# Side-chain substitutions in a minibinder against a DNA polymerase

The target is a DNA-directed DNA polymerase from *Desulfotomaculum copahuensis*, possibly a single domain of it.

Target sequence: MIPMPSTHDILLCDLDAFFASVEQRDHPEYHGKPVIVGVRPDERGVVATCSYEARRYGIRSAMPMSRAVRLCPDAVFLPVDLARYRQVSAHVFAVYARFAAQIEPVSIDEAYIAVPPGKGVETAREIREEVRRELRRSFPPA

Starting binder: PTADDRRAERFMRALAAALDGEEHDAVFERFAAFARSAGIAVEKISGPGDPVRIVVVRRLRRRR

Predicted structure:
Amino acid sequence: MIPMPSTHDILLCDLDAFFASVEQRDHPEYHGKPVIVGVRPDERGVVATCSYEARRYGIRSAMPMSRAVRLCPDAVFLPVDLARYRQVSAHVFAVYARFAAQIEPVSIDEAYIAVPPGKGVETAREIREEVRRELRRSFPPA
Amino acid sequence: PTADDRRAERFMRALAAALDGEEHDAVFERFAAFARSAGIAVEKISGPGDPVRIVVVRRLRRRR
């Protein structure tokens, strides 16, 4: 059930380019490079997530991997390591739990969080800083 | 589910959709203006390069 703002402020939180960002966090040599997480380049299947750099080539989640390879053949192609991504997600959700009255998990990278009324903006700023610390941001500024 | 629950679900889905596109700033602003007319404030709390995007949704209401 998705909570509505009646007796609580609601925070919609999602982790941008999550799998690719974990790979870039854990592998500094991937910083600034197009990173594509999904099936192998020679397999049938799709892009699961891709880094900001890959988006400049027109690559998007759910795109056929064969198309992503044609758009950016020099990208870093990585398999989905779901167990590792779940561990990182759990750390982020632990941050949410310190602030939330209720959490509605949507996926590995998205949640709705209920907090006391009037506390939404302040709490969101605190969560943002804590999640930045947990994920040790490695993206270049826009 | 009540009528309020169904309305809430549609609103949150519309918000999520407004955040998904490449033109999200313009779409988001239109959504925010619409939500405000219905008594709901929507505010983004995120900056360039943040690993998390957070949107605060709250009812605009006068309290004593």
């Amino acid at each position: 059930m998705i909570p509505m703002p009646s007796t609580h402020d609601i925070l919609l939180c999602d982790l941008d380019a999550f799998f690719a960002s974990v790979e870039q966090r854990d592998h500094p040599e991937y910083h600034g490079k197009p990173v594509i997480v999904g099936v192998r380049p020679d397999e049938r299947g799709v892009v699961a997530t891709c880094s900001y750099e890959a988006r400049r080539y027109g690559i998007r989640s759910a795109m056929p991997m064969s198309r992503a390879v044609r758009l950016c053949p020099d990208a870093v192609f990585l398999p989905v390591d779901l167990a590792r991504y779940r561990q990182v997600s759990a750390h982020v959700f632990a941050v949410y739990a310190r602030f939330a009255a209720q959490i509605e998990p949507v996926s590995i990278d998205e949640a709705y969080i209920a907090v006391p009324p009037g506390k939404g903006v302040e709490t969101a700023r605190e969560i943002r800083e804590e999640v930045r610390r947990e994920l040790r941001r490695s993206f270049p500024p826009a | 589910p009540t009528a309020d629950d169904r309305r809430a679900e549609r609103f949150m889905r519309a918000l999520a959709a407004a955040l998904d596109g490449e033109e999200h700033d313009a779409v988001f602003e239109r959504f925010a203006a619409f939500a405000r007319s219905a008594g709901i404030a929507v505010e983004k709390i995120s900056g360039p390069g943040d690993p998390v995007r957070i949107v605060v949704v709250r009812r605009l209401r006068r309290r004593r």

All structures and changes in binding described here are computational predictions rather than laboratory measurements.

## 1. Ala16Phe

Ala16Phe, in the binder's first helix, is predicted to leave binding about the same. The alanine only grazes the target's Tyr112, whereas the phenylalanine rests against it. This added contact brings no evident benefit, and the starting design remains the template, the best design so far and the basis of the next variant.

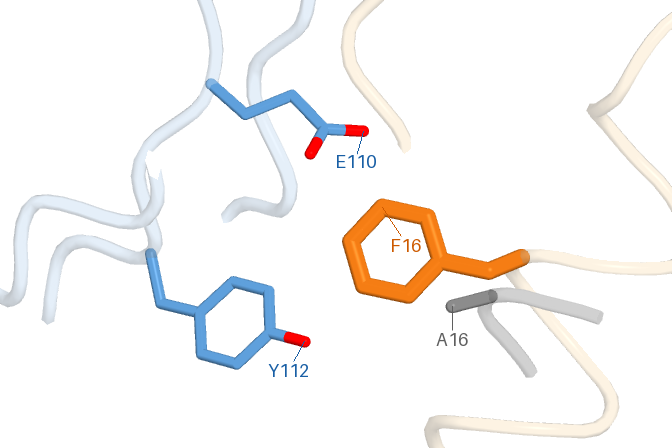
Ala16Phe near the target's Glu110 and Tyr112, with the old side chain in gray, the new one in orange and target residues in blue. The close-ups each come from a single predicted structure, whose polar contacts are dashed; the text follows the consensus of the predictions, so the two can differ.

## 2. Arg53Asn

Arg53Asn, in the binder's second strand, is also expected to make little difference. The arginine forms a salt bridge with the target's Asp14 and pairs with it through a backbone hydrogen bond. Asparagine loses the bridge but keeps the backbone bond and lies against the target's Asp16, suggesting that a positive charge is dispensable here. The template is unchanged.

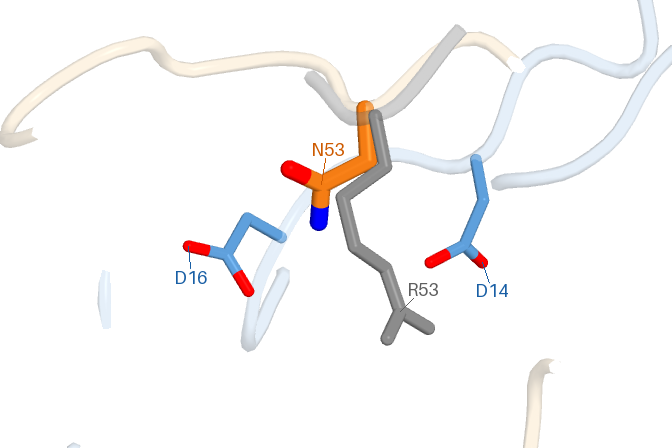
Arg53Asn with the target's Asp14 and Asp16.

## 3. Gly21Asn/Glu43Ile

The Gly21Asn/Glu43Ile variant is predicted to bind better and becomes the template. Position 21, in the binder's second helix, has no consistent contact with the target as either residue. In the first strand, Glu43 hardly reaches the target's Val121, while isoleucine packs against it. A branched hydrocarbon suits a valine neighbour and may explain the gain, although the two substitutions are not tested separately.

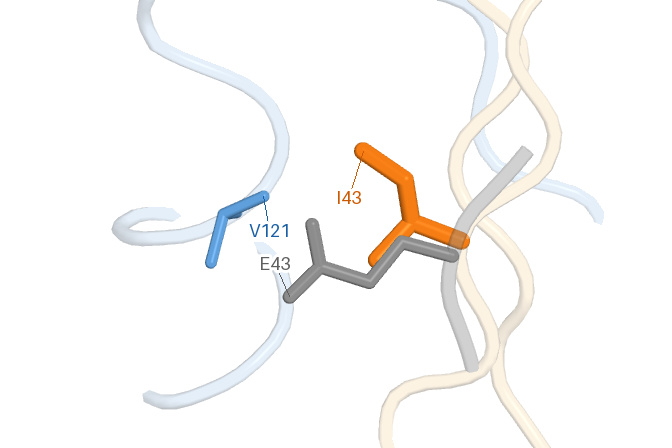
Glu43Ile beside the target's Val121.

## 4. Ala16Phe

On the new template, Ala16Phe is expected to hurt binding and is not kept. The alanine lies at the fringe of the target's Leu12 and Glu110, while the ring presses against Leu12, Cys13, Asp14 and Tyr112. The added contacts do not explain the loss, though the bulky side chain may fit awkwardly in this pose.

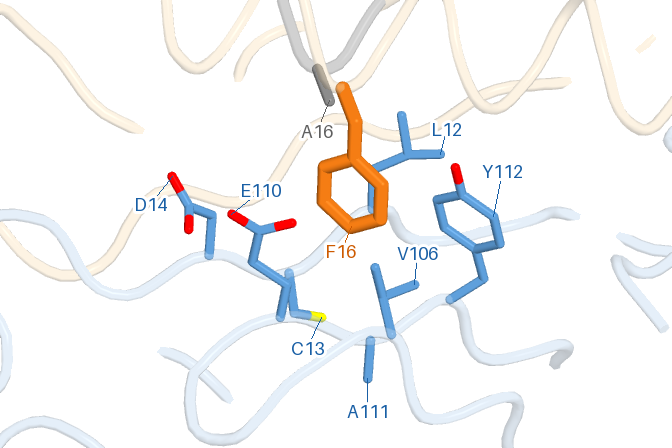
Ala16Phe among the target's Leu12, Cys13, Asp14, Val106, Glu110, Ala111 and Tyr112.

## 5. Arg59Ser

Predicted binding is essentially unchanged by Arg59Ser, at the end of the binder's second strand. In this template the arginine only brushes the target's Ser6, so its removal probably sacrifices little. The serine sits against the target's Pro5 and forms a backbone hydrogen bond with it, but the variant does not displace the template.

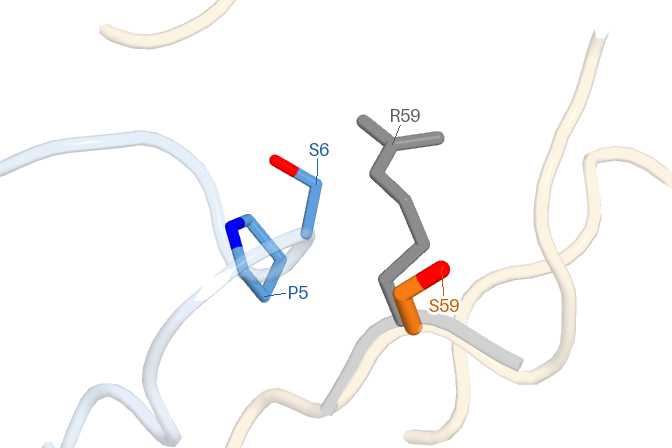
Arg59Ser near the target's Pro5 and Ser6.

## 6. Ser46Glu

With Ser46Glu, in the loop between its strands, the binder is predicted to bind worse. Both serine and glutamate make only marginal contact with the target's Arg128, and the salt bridge that opposite charges might offer does not appear. The contacts give no clear cause for the decline. Ser46 stays.

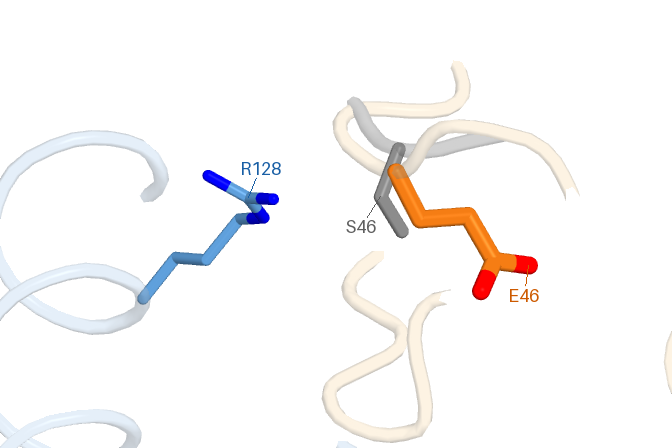
Ser46Glu near the target's Arg128.

## 7. Ile54Trp

Ile54Trp, in the second strand, is predicted to bind far worse and is discarded. The isoleucine nestles between the target's strand residues Leu11 and Cys13 and its helix residues Ala124, Ile127 and Arg128. With tryptophan, the binder can no longer be placed reliably. The likely reading is that this largely nonpolar pocket accepts a compact aliphatic group but has no room for an indole.

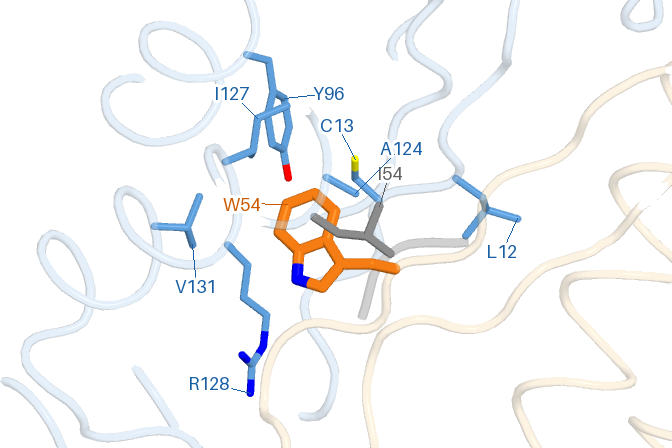
Ile54Trp with the target's Leu12, Cys13, Tyr96, Ala124, Ile127, Arg128 and Val131.

## 8. Arg53Glu

Arg53Glu is expected to hurt, so the arginine is retained. In the template it lies against the target's Asp14 and Asp16, forming a salt bridge with the former. Glutamate preserves the backbone hydrogen bond but puts a negative charge beside Asp14. Since neutral asparagine is tolerated in variant 2, repulsion is a more plausible cause than loss of the bridge.

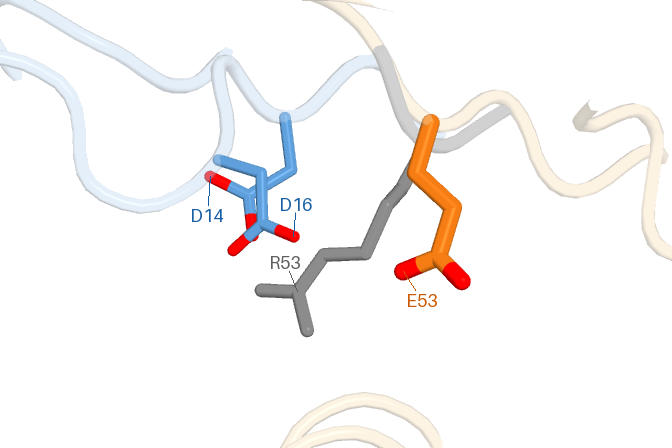
Arg53Glu beside the target's Asp14 and Asp16.

## 9. Leu19Glu

Leu19Glu, in the loop after the first helix, is predicted to bind better and is carried forward. The leucine makes only glancing contact with the target's Leu12 and Asp14. In the variant, the backbone of residue 19 forms a hydrogen bond to the target's Arg55, and the binder's Asp20 is no longer close to the like charge of the target's Asp14. The benefit may therefore come from repositioning the loop more than from the new carboxylate itself.

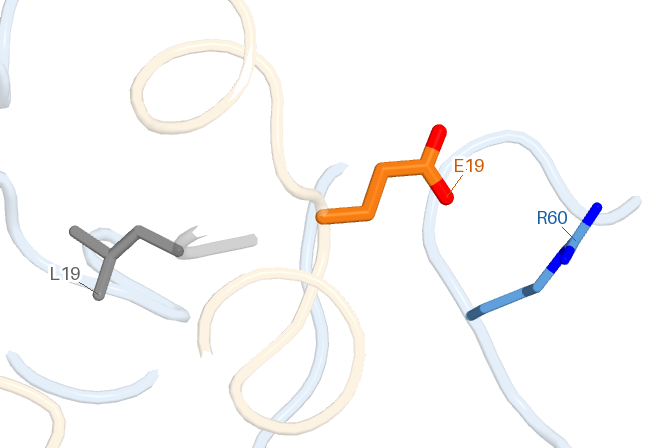
Leu19Glu with the target's Arg60, the old binder laid onto the new pose.

## 10. Ser46Ala

Ser46Ala is expected neither to help nor to hurt, and the template stands. Like serine, alanine remains at the edge of contact with the target's Arg128. The hydroxyl thus seems unnecessary, which suggests that the penalty in variant 6 comes from introducing glutamate rather than from removing serine.

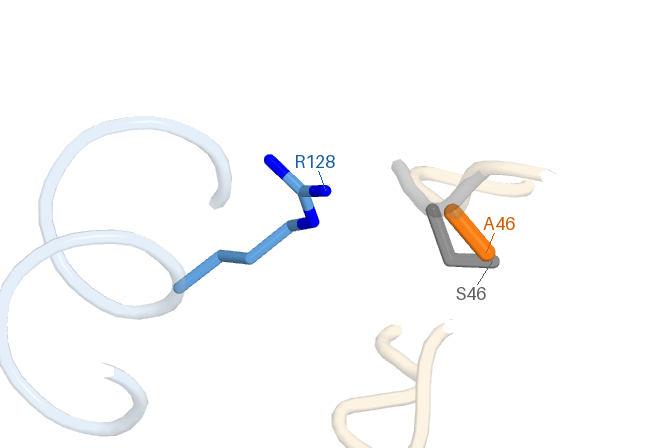
Ser46Ala near the target's Arg128.

## 11. Ala16Phe

Introduced into the template carrying Glu19, Ala16Phe is expected to help, and this variant becomes the template. The alanine skims the target's Asp14, Glu110 and Tyr112. The ring engages all of these along with Leu12, Val106 and Ala111, covering part of the target's strand surface. Elsewhere, the binder's Met12 and Arg59 gain contact with the target's Met4, while contacts with its Ile2 are lost.

Only Leu19Glu separates this variant from variant 4, where the ring meets the target's Cys13 but does not settle against Val106, Glu110 or Ala111. Replacing the nearby leucine may let the phenylalanine sit differently, so its value appears to depend on its neighbours.

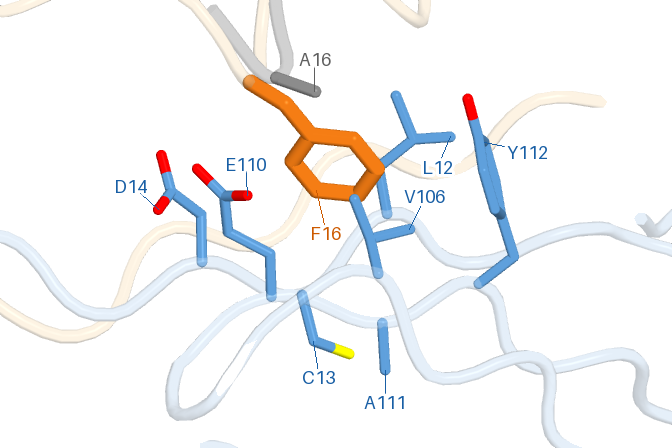
Ala16Phe with the target's Leu12, Cys13, Asp14, Val106, Glu110, Ala111 and Tyr112.

## 12. Arg13Ala/Arg58Met

The Arg13Ala/Arg58Met variant is predicted to bind about as well as the template and is not adopted. Position 13, in the binder's first helix, has little contact with the target's Tyr112 before or after. In the second strand, methionine lies against the target's Asp9 as Arg58 does. That arginine makes no salt bridge there, which may be why an uncharged chain of similar length can stand in.

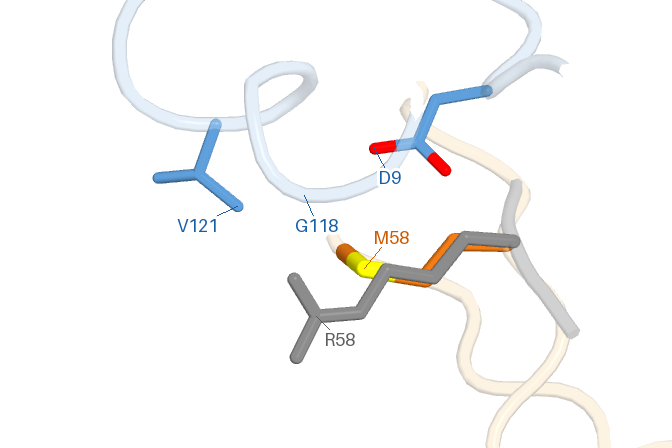
Arg58Met with the target's Asp9, Gly118 and Val121.

## 13. Met12Glu/Val55Ala

Met12Glu/Val55Ala is expected to hurt binding severely and is set aside. From the first helix, the binder's Met12 contacts the target's Met4, Leu12 and Tyr112. Glutamate loses Met4 and brings a charge to the remaining, largely hydrophobic partners. In the second strand, Ala55 keeps the valine's backbone hydrogen bond to the target's Leu12.

The binder's Asp5 and Ala8 also lose the target's Met4, and its Leu15 loses Leu12, suggesting a displaced helix. Either the new charge or the smaller strand residue could be responsible.

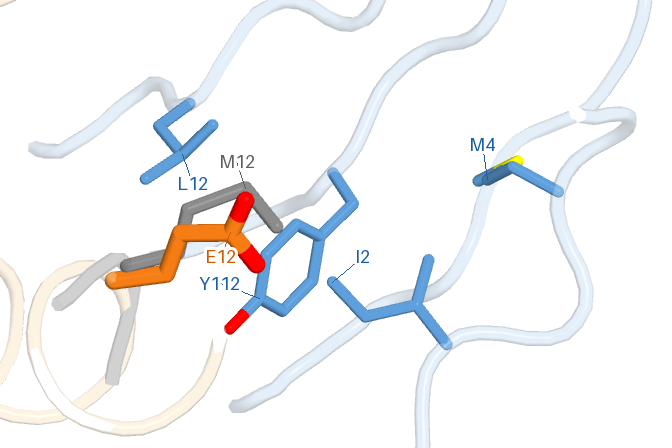
Met12Glu with the target's Ile2, Met4, Leu12 and Tyr112.

## 14. Arg53Ala/Ile54Pro

Far worse binding is predicted for Arg53Ala/Ile54Pro, which is dropped. In the template, Arg53 forms salt bridges with the target's Asp14 and Asp16, and Ile54 fills the pocket between the target's strand and helix. The variant yields no dependable pose. Proline lacks an amide hydrogen and distorts strands, making it the likelier culprit given the tolerance of Asn53, but neither substitution is tested alone.

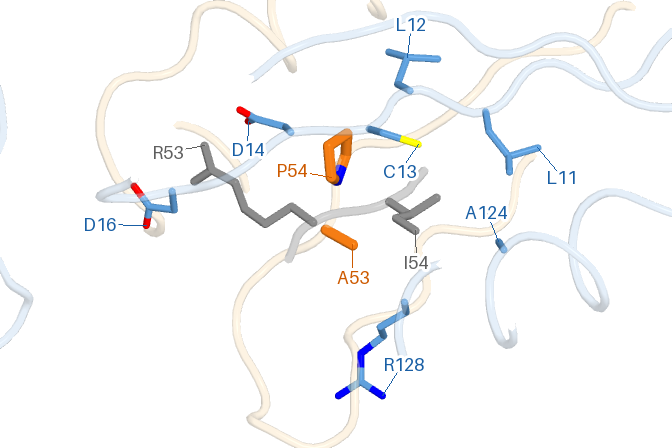
Arg53Ala/Ile54Pro laid onto the earlier design's pose, with the target's Leu11, Leu12, Cys13, Asp14, Asp16, Ala124 and Arg128.

## 15. Arg59Ala

The Arg59Ala variant is predicted to bind worse, and Arg59 stays. In this template the arginine lies along the target's Met4 and Ser6 and hydrogen-bonds to the Met4 backbone. Alanine scarcely reaches the target's Pro5 and Ser6, and the binder's Ala8, Met12 and Ile40 all lose Met4. The arginine may now help hold the target's N-terminal segment, a role it lacks in the earlier template that tolerates serine.

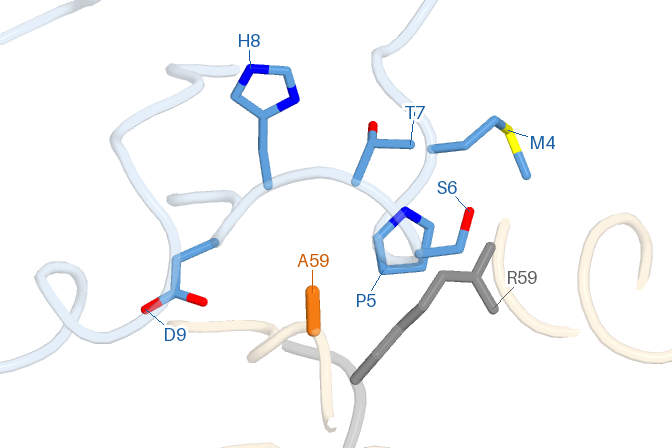
Arg59Ala beside the target's segment from Met4 to Asp9.

## 16. Gly47Gln

No appreciable change in binding is expected from Gly47Gln, in the loop between the strands. Glycine makes little contact with the target's Arg128, whereas glutamine leans against it and forms a hydrogen bond. Such a bond may gain little over those both groups can make with water. The template keeps its glycine.

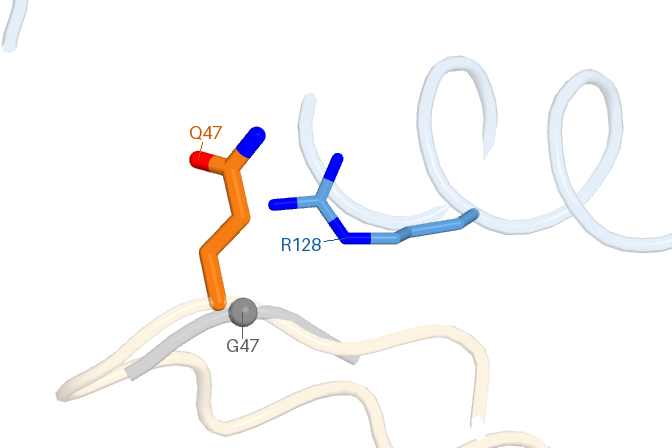
Gly47Gln beside the target's Arg128.

## 17. Leu15Tyr/Val55Ala

Leu15Tyr/Val55Ala is predicted to bind much worse and is not retained. In the binder's first helix, tyrosine contacts the target's Leu12 as the leucine does, and Ala55 touches the same residue while preserving the backbone bond. The binder's Ala8, Ile40 and Val57, however, lose the target's Met4. Changing side-chain sizes around Leu12 may shift the helix against the strand. Val55Ala is shared with variant 13, which raises suspicion without isolating its effect.

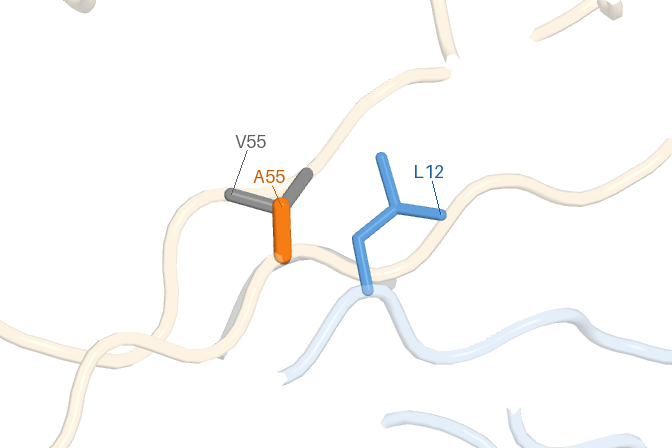
Val55Ala beside the target's Leu12.

## 18. His24Asn/Ile43Asn

A large loss of binding is expected with His24Asn/Ile43Asn, so the template is kept. His24, in the binder's second helix, has slight contact with the target's Asp14, and its replacement has no consistent partner. Asn43 still meets the target's Val121, but offers it a polar amide in place of hydrocarbon. The binder's Met12 also loses the target's Met4 and Tyr112. Together with variant 3, this is consistent with a hydrophobic preference at position 43, though both comparisons involve a second substitution.

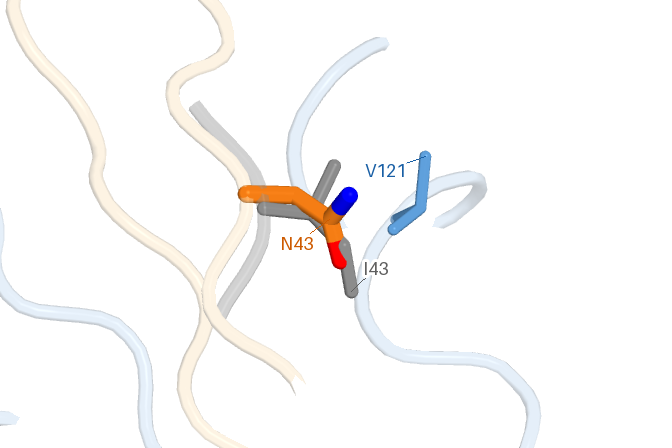
Ile43Asn beside the target's Val121.

## 19. Glu9Ala

Glu9Ala, in the first helix, is predicted to have little effect on binding and is not carried forward. The glutamate only brushes the target's Met1, and the alanine does the same with its Pro3. The position appears too peripheral for this change of size and charge to matter.

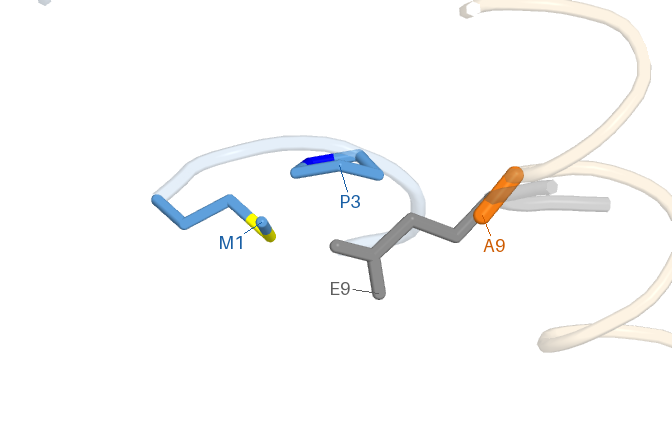
Glu9Ala near the target's Met1 and Pro3.

## The best design and what the target favors

Variant 11 is the best design overall, carrying Ala16Phe/Leu19Glu/Gly21Asn/Glu43Ile. It is predicted to bind far better than the starting design, and its interface is modelled with confidence.

Final binder: PTADDRRAERFMRALFAAEDNEEHDAVFERFAAFARSAGIAVIKISGPGDPVRIVVVRRLRRRR

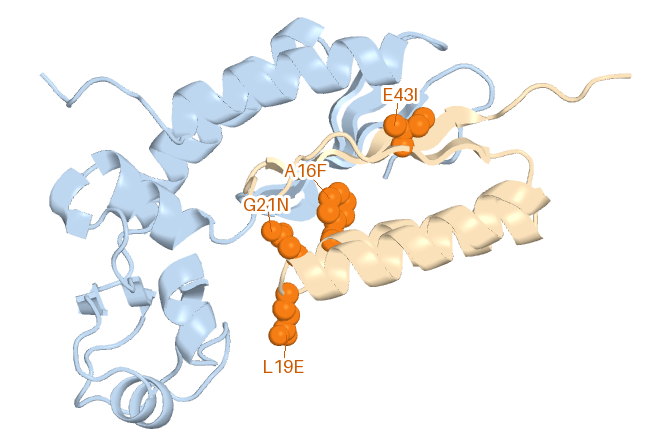
The final complex, with the target in pale blue, the binder in pale orange and side chains that differ from the start as orange spheres.

The predictions favor a binder that pairs with the target's strand, with backbone hydrogen bonds from binder residues 53, 55 and 57 to the target's Asp14, Leu12 and Ile10. Position 54 calls for a compact aliphatic side chain such as isoleucine. The binder's Val52, Val56, Ile45 and Ile43 extend this packing along the target's helix, with a hydrophobic residue apparently preferred opposite Val121.

From the first helix, the binder's Met12 and Leu15 cover the target's Leu12. Phenylalanine at position 16 adds a broad contact around the target's Tyr112, but is expected to help only once Leu19Glu is present. In that setting, the binder's Arg59 is worth keeping beside the target's Met4. Position 53 suits arginine or neutral asparagine near the target's aspartates, while the binder's Asp50 pairs with the target's Arg128 and Arg132. Binder positions 9, 13, 47 and 58 tolerate the replacements tried.

The predictions argue against tryptophan at position 54 and glutamate at 46 or 53. Less certainly, because the evidence comes from paired substitutions, they also discourage proline at 54, a charge at 12, tyrosine at 15, a polar residue at 43 and alanine at 55.